Mutating a nanobody against ribosomal protein uL22

The starting design is a 118-residue nanobody that lies across a helical face and a neighboring strand of its target, the large ribosomal subunit protein uL22 from a Chloroflexota bacterium. All structures and binding outcomes described here are computed, not measured.

Target sequence: MATVAESHLVKASAIRVPGSAHKKRLIANLVRGKKANDAMVTLKFMPQAAAKDVAKVVATAIANAENNFGMNGDDLFIKSIMINDAPALKRRRFASRGRSVLRLKRYSHIHVVVTEQEGKVA

Starting nanobody sequence: QVQLVESGGGLVQPGGSLRLSCVDSRSSFSDYIKNWYRQAPGKERELVAALADDYPIDYADSVKGRFTISRDNAKNTVYLQMRDLKPEDTAVYYCNLRDVWTLRYSPWGQGTQVTVSS

Residues are numbered sequentially along each chain, not by an antibody scheme, and belong to the nanobody unless assigned to the target. In CDR1, Asp31 forms a salt bridge with target Lys52. In CDR2, Asp53 pairs with target Lys56, Tyr55 rests on target Ala14, Val17 and Pro18, and Ile57 makes a backbone hydrogen bond with target Ser13. CDR3 covers the helices, with Trp101 against target Met40, Leu43, Lys44 and Ala55. Each variant is made from, and compared with, the best design so far, called the reference.

For Ile57Trp, the model expects binding to fall sharply. The isoleucine fits against target Lys56, Val57 and Thr60, whereas the tryptophan variant cannot be placed reliably on the target. The indole is probably too bulky for this space between strand and helix.

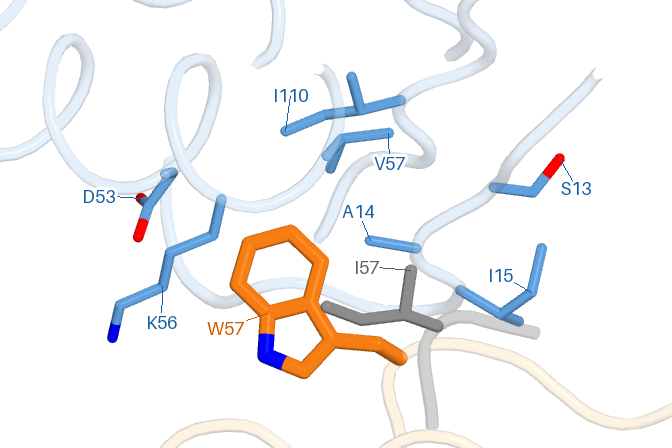
Ile57Trp near target Ser13, Lys56 and Val57, with the old side chain in gray, the new one in orange and target residues in blue. Dashes in these pictures mark polar contacts in a single prediction; the text counts only contacts that most of the models share.

After Ile57Val + Asp58Tyr, the nanobody is predicted to hold the target more tightly than the reference does. Val57 keeps the backbone bond to target Ser13 and lies against target Ala14 and Thr60. Asp58 only hydrogen-bonded to target Asn64; Tyr58 bonds to target Asn64 and Asn68 and also lays its ring on target Thr60 and Asn64. The richer contacts suggest a role for tyrosine, although the pair does not isolate it. Both mutations enter the reference.

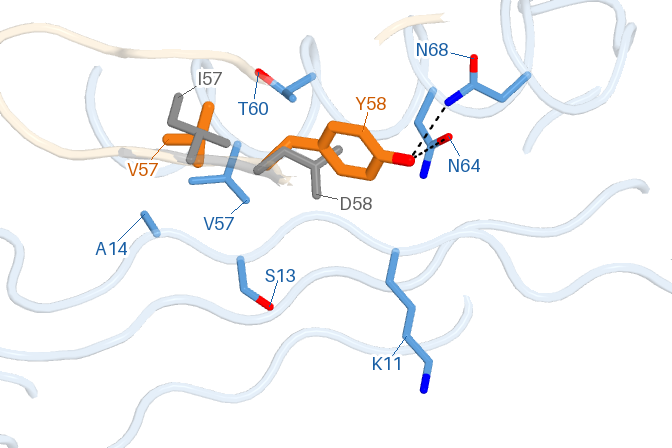
Ile57Val + Asp58Tyr with target Ser13, Ala14, Thr60, Asn64 and Asn68.

Consider Asp53Arg, which greatly lowers the predicted affinity. In the reference, this aspartate sits near the like-charged target Asp53 but forms a salt bridge with target Lys56. The variant has no dependable modelled position, perhaps because a long, positive side chain now faces that lysine.

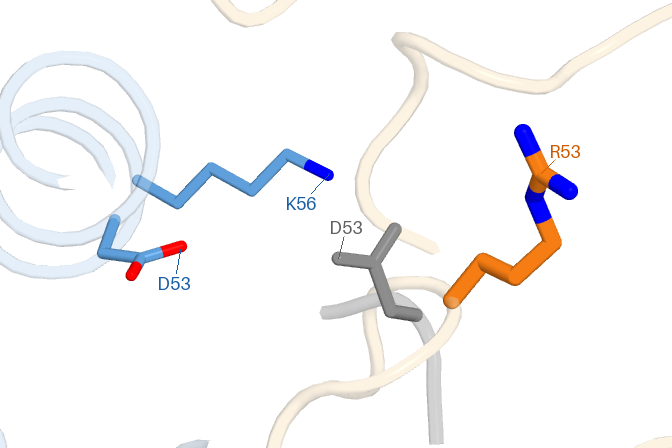
Asp53Arg beside target Asp53 and Lys56.

Ser30Asn + Asp31Ser is a large predicted loss for binding. These CDR1 residues supplied a backbone hydrogen bond to target Lys56 and the salt bridge to target Lys52, respectively. The model finds no convincing complex for the variant, and neither mutation can be blamed individually.

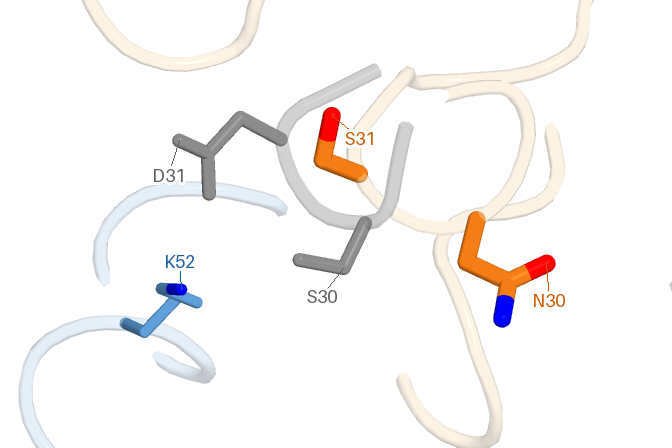
Ser30Asn + Asp31Ser near target Lys52, with the variant laid onto the earlier design's pose.

Pro56Val likely favors complex formation. The CDR2 proline only grazes target Ser13, Ala14 and Ile15, but valine forms a backbone-to-backbone hydrogen bond with target Ile15. Proline lacks an amide hydrogen, while valine has one and suits an extended chain, so the gain plausibly comes from better pairing with the target strand. Val56 is carried forward.

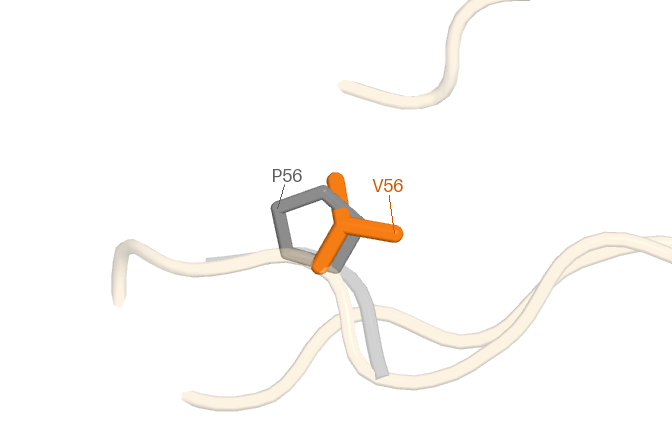
Pro56Val, with no target residue close enough to be drawn.

With Val56Gln, the model expects a steep drop in binding, and it no longer settles on a bound arrangement. Glutamine could in principle make the same backbone bond to target Ile15, so the compact, branched shape of valine may matter too.

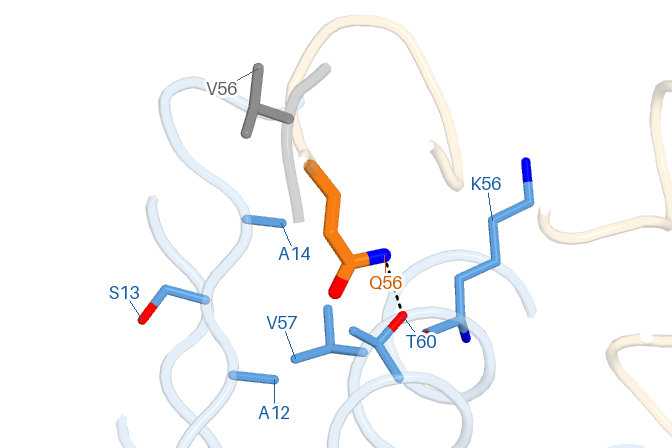
Val56Gln near target Ser13, Ala14, Lys56 and Val57.

After Val57Leu, the predicted hold on the target is tighter. Leucine retains the bond to target Ser13 and the contacts with target Val57 and Thr60, and it also reaches target Lys56, from which Ala52 withdraws. The longer aliphatic side chain appears to fill the space better. Leu57 joins the reference.

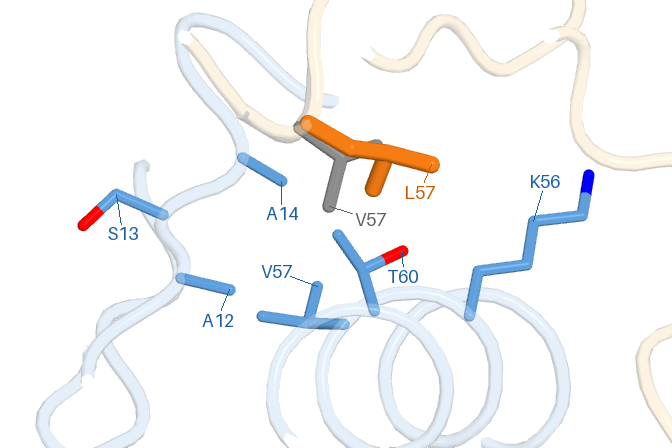
Val57Leu among target Ser13, Lys56, Val57 and Thr60.

Leu57Tyr lowers the computed affinity greatly. Tyrosine keeps the leucine's contacts and adds target Ala14, but Tyr55 loses its packing against target Asp53, and the nanobody's Asp53 moves near that same negative charge. As with tryptophan, a large ring here may displace the surrounding loop.

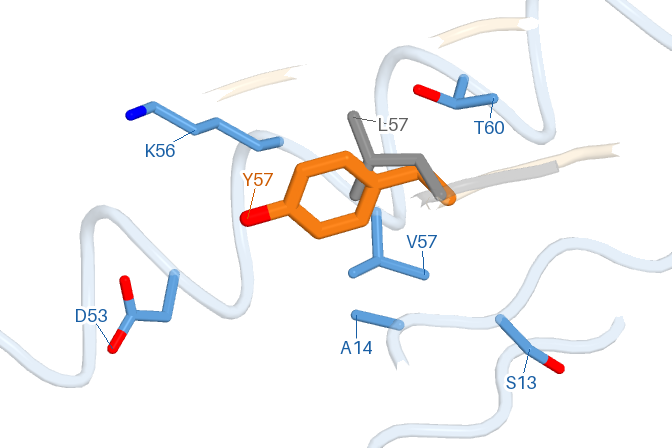
Leu57Tyr among target Ser13, Ala14, Asp53, Lys56, Val57 and Thr60.

Val100Tyr, in CDR3, is predicted to be binding-neutral. Either side chain rests on target Ala55 and Lys56, so the ring finds no new partner. Elsewhere, Tyr105 gains a hydrogen bond to target Glu66 and the Asp31 salt bridge is lost. The reference keeps valine.

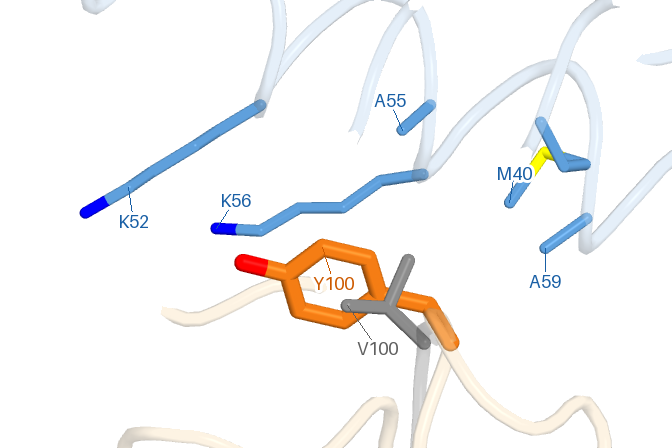
Val100Tyr near target Lys52, Ala55 and Lys56.

Trp101Glu likely leaves complex formation about unchanged. Tryptophan covers target Met40, Leu43, Lys44, Lys52 and Ala55, whereas glutamate merely brushes target Lys44, and the Asp31 salt bridge again disappears. The contacts do not explain why so much can be given up at so little cost. Trp101 stays.

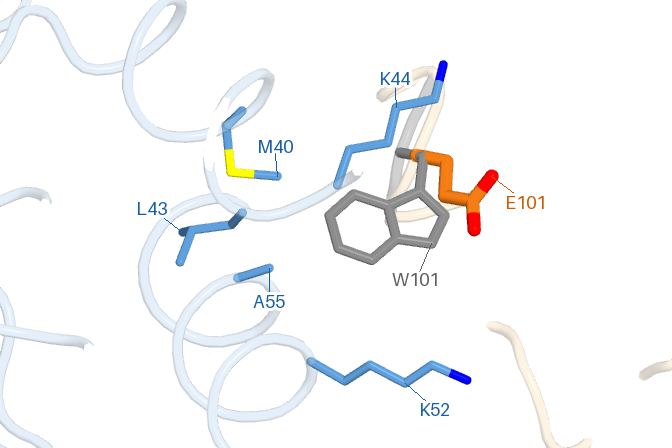
Trp101Glu with target Met40, Leu43, Lys44, Lys52 and Ala55.

For Tyr58Ser, the model expects much weaker binding. Serine still hydrogen-bonds to target Asn64, but it loses the bond to target Asn68 and the packing against target Thr60 and Asn64. A small polar group seems to be no substitute for the whole tyrosine.

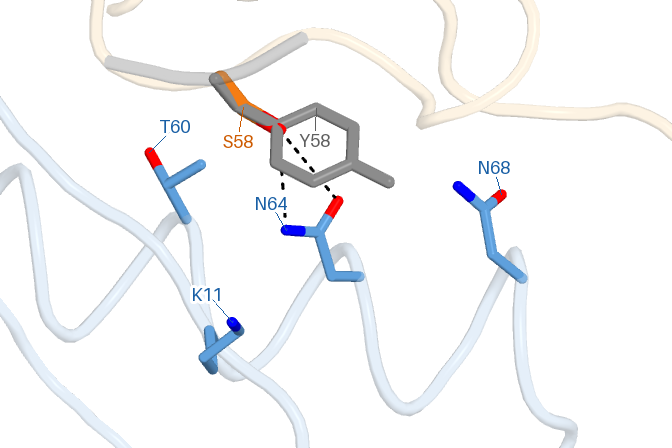
Tyr58Ser with target Thr60, Asn64 and Asn68.

After Val100Met, the nanobody is predicted to bind about as tightly as the reference. Methionine keeps target Ala55 and Lys56 and extends to target Lys52, which Trp101 ceases to contact. This looks more like an exchange than an addition, and valine is retained.

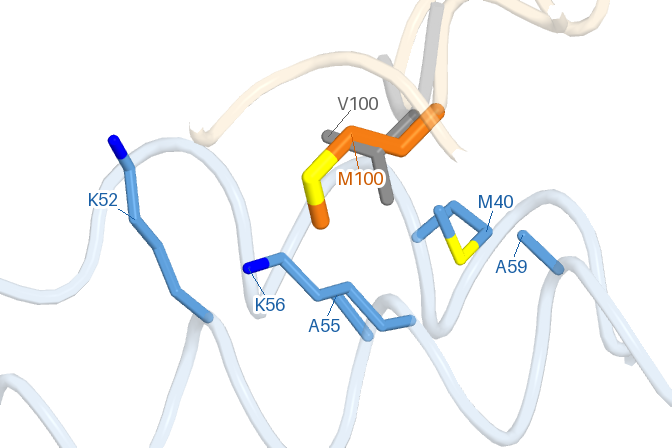
Val100Met near target Lys52, Ala55 and Lys56.

Consider Asp54Asn, which neither raises nor lowers the predicted affinity appreciably. This CDR2 aspartate has no steady target contact, and asparagine only skims target Pro18, so the charge probably matters little. The reference is unchanged.

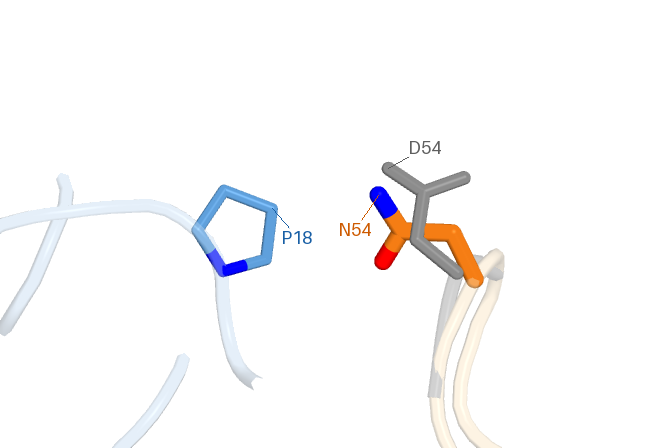
Asp54Asn beside target Pro18.

Arg98Ile is also computed to be roughly neutral for binding. The CDR3 arginine bonds to the backbone of target Ala59, lies on target Ala63 and forms a salt bridge with target Glu66; isoleucine keeps only slight contact with target Ala63. New contacts may compensate, since Ile33 meets target Ala59 and Tyr105 bonds to target Glu66. Arg98 remains.

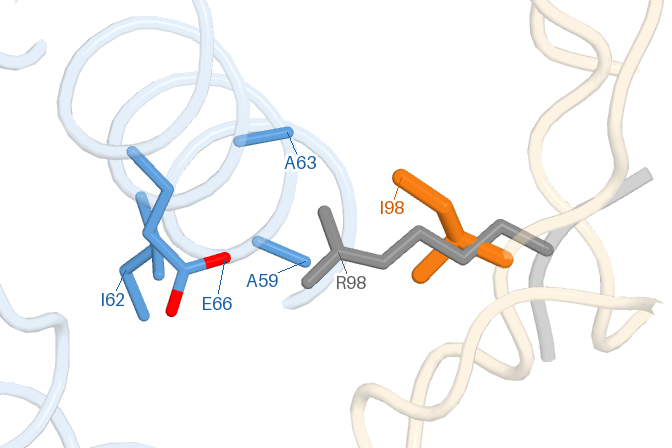
Arg98Ile with target Ala59, Ala63 and Glu66.

Val56Leu + Leu57His likely disfavors complex formation strongly. Leu56 now lies against target Ala14, Lys56 and Val57, while His57 is left just grazing target Ser13. The backbone bonds to target Ile15 and Ser13 vanish, and Tyr55 loses contacts. The segment appears to have slipped out of register, though either mutation could be responsible.

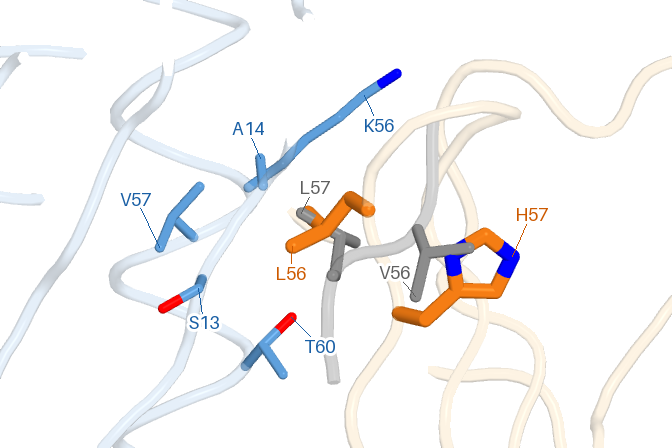
Val56Leu + Leu57His near target Ser13, Ala14, Lys56, Val57 and Thr60.

With Tyr58Asn, the model expects binding to fall a long way. Asparagine touches target Thr60 but hydrogen-bonds to neither target Asn64 nor Asn68. Like serine, it is probably too short to span the surface that tyrosine covers.

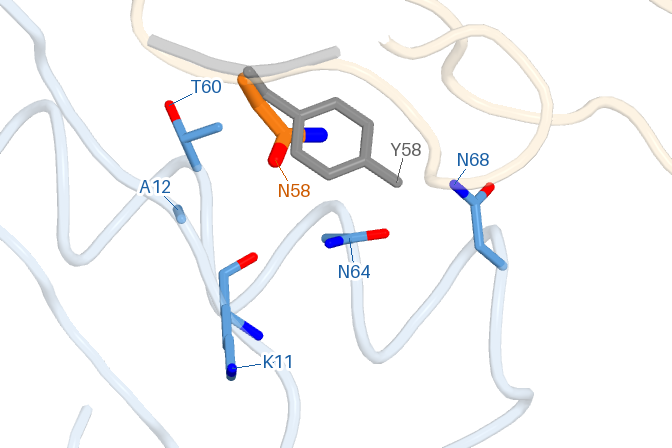
Tyr58Asn with target Thr60, Asn64 and Asn68.

After Leu57Ile + Tyr58Trp, the predicted grip is far looser. Ile57 makes the same contacts as leucine, and Trp58 still lies on target Thr60 and Asn64, but the hydrogen bonds to target Asn64 and Asn68 are gone. This points to the tyrosine hydroxyl, although a cost from isoleucine cannot be excluded.

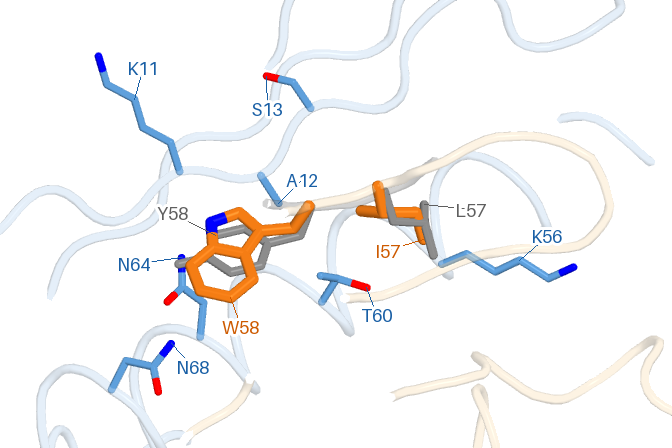
Leu57Ile + Tyr58Trp with target Ser13, Lys56, Thr60, Asn64 and Asn68.

Ala52Tyr + Tyr55Ile lowers the modelled affinity. Tyr52 makes firmer contact with target Lys56 than alanine did. Ile55 keeps target Ala14 and Val17 but gives up target Pro18 and Asp53, including the hydrogen bond to the latter. Leu57 also leaves target Val57, and the Asp31 salt bridge breaks. The added contact at position 52 apparently fails to offset these losses.

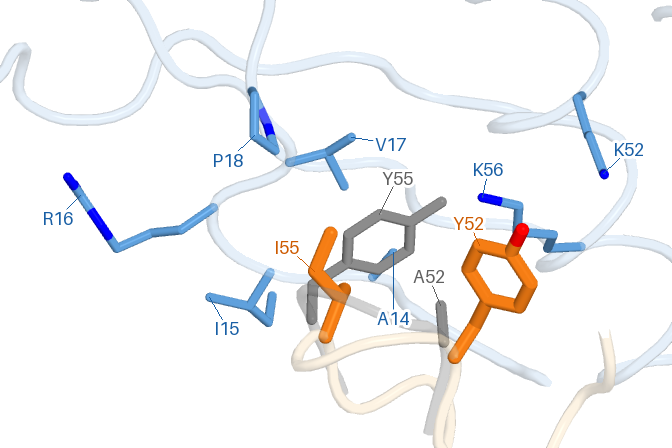
Ala52Tyr + Tyr55Ile near target Ala14, Val17, Pro18 and Lys56.

Tyr55Phe + Leu57Gln is a large predicted loss for binding. Phe55, lacking a hydroxyl, cannot bond to target Asp53 and shifts from target Ala14 toward Arg16. Gln57 keeps the bond to target Ser13 and adds one to the backbone of target Val57, but loses target Lys56, while Tyr58 lifts off target Thr60. Both the missing hydroxyl and a polar amide in a largely nonpolar space may contribute.

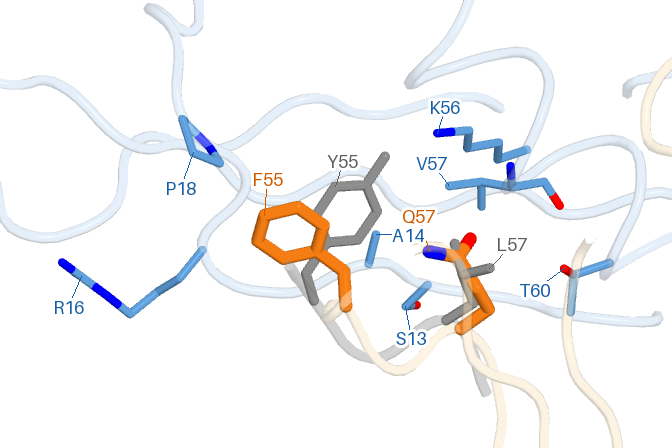
Tyr55Phe + Leu57Gln near target Ser13, Ala14, Arg16, Pro18, Lys56, Val57 and Thr60.

The best design overall carries Pro56Val + Ile57Leu + Asp58Tyr. Its interface is modelled with confidence, and it is predicted to bind far better than the starting design.

Final nanobody sequence: QVQLVESGGGLVQPGGSLRLSCVDSRSSFSDYIKNWYRQAPGKERELVAALADDYVLYYADSVKGRFTISRDNAKNTVYLQMRDLKPEDTAVYYCNLRDVWTLRYSPWGQGTQVTVSS

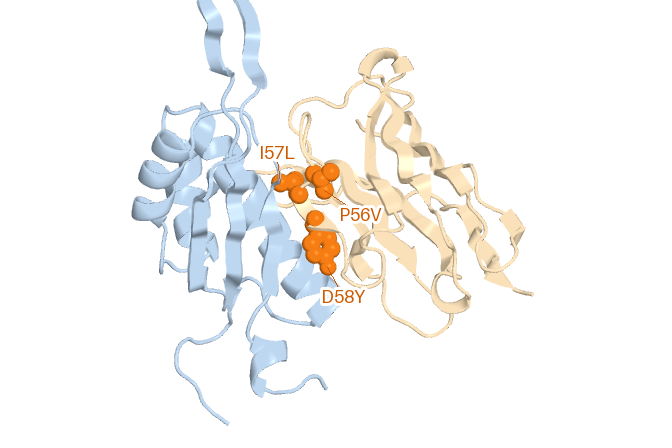
The final complex, with the target in pale blue, the nanobody in pale orange and the side chains that differ from the start as orange spheres.

Against this target, the predictions favor a CDR2 that pairs its backbone with target Ser13 and Ile15 while its side chains reach the adjacent helix. They favor valine at position 56, leucine at 57 against target Lys56, Val57 and Thr60, and tyrosine at 58, which combines ring packing with hydrogen bonds to target Asn64 and Asn68. Tyr55, which bonds to target Asp53, and the Ser30 and Asp31 pair are worth keeping, although they were changed only in double mutants. Positions 54, 98, 100 and 101 tolerate the replacements tried without a predicted gain. The changes to avoid are arginine at 53 facing target Lys56, glutamine at 56, bulky aromatic rings at 57 and short polar side chains at 58.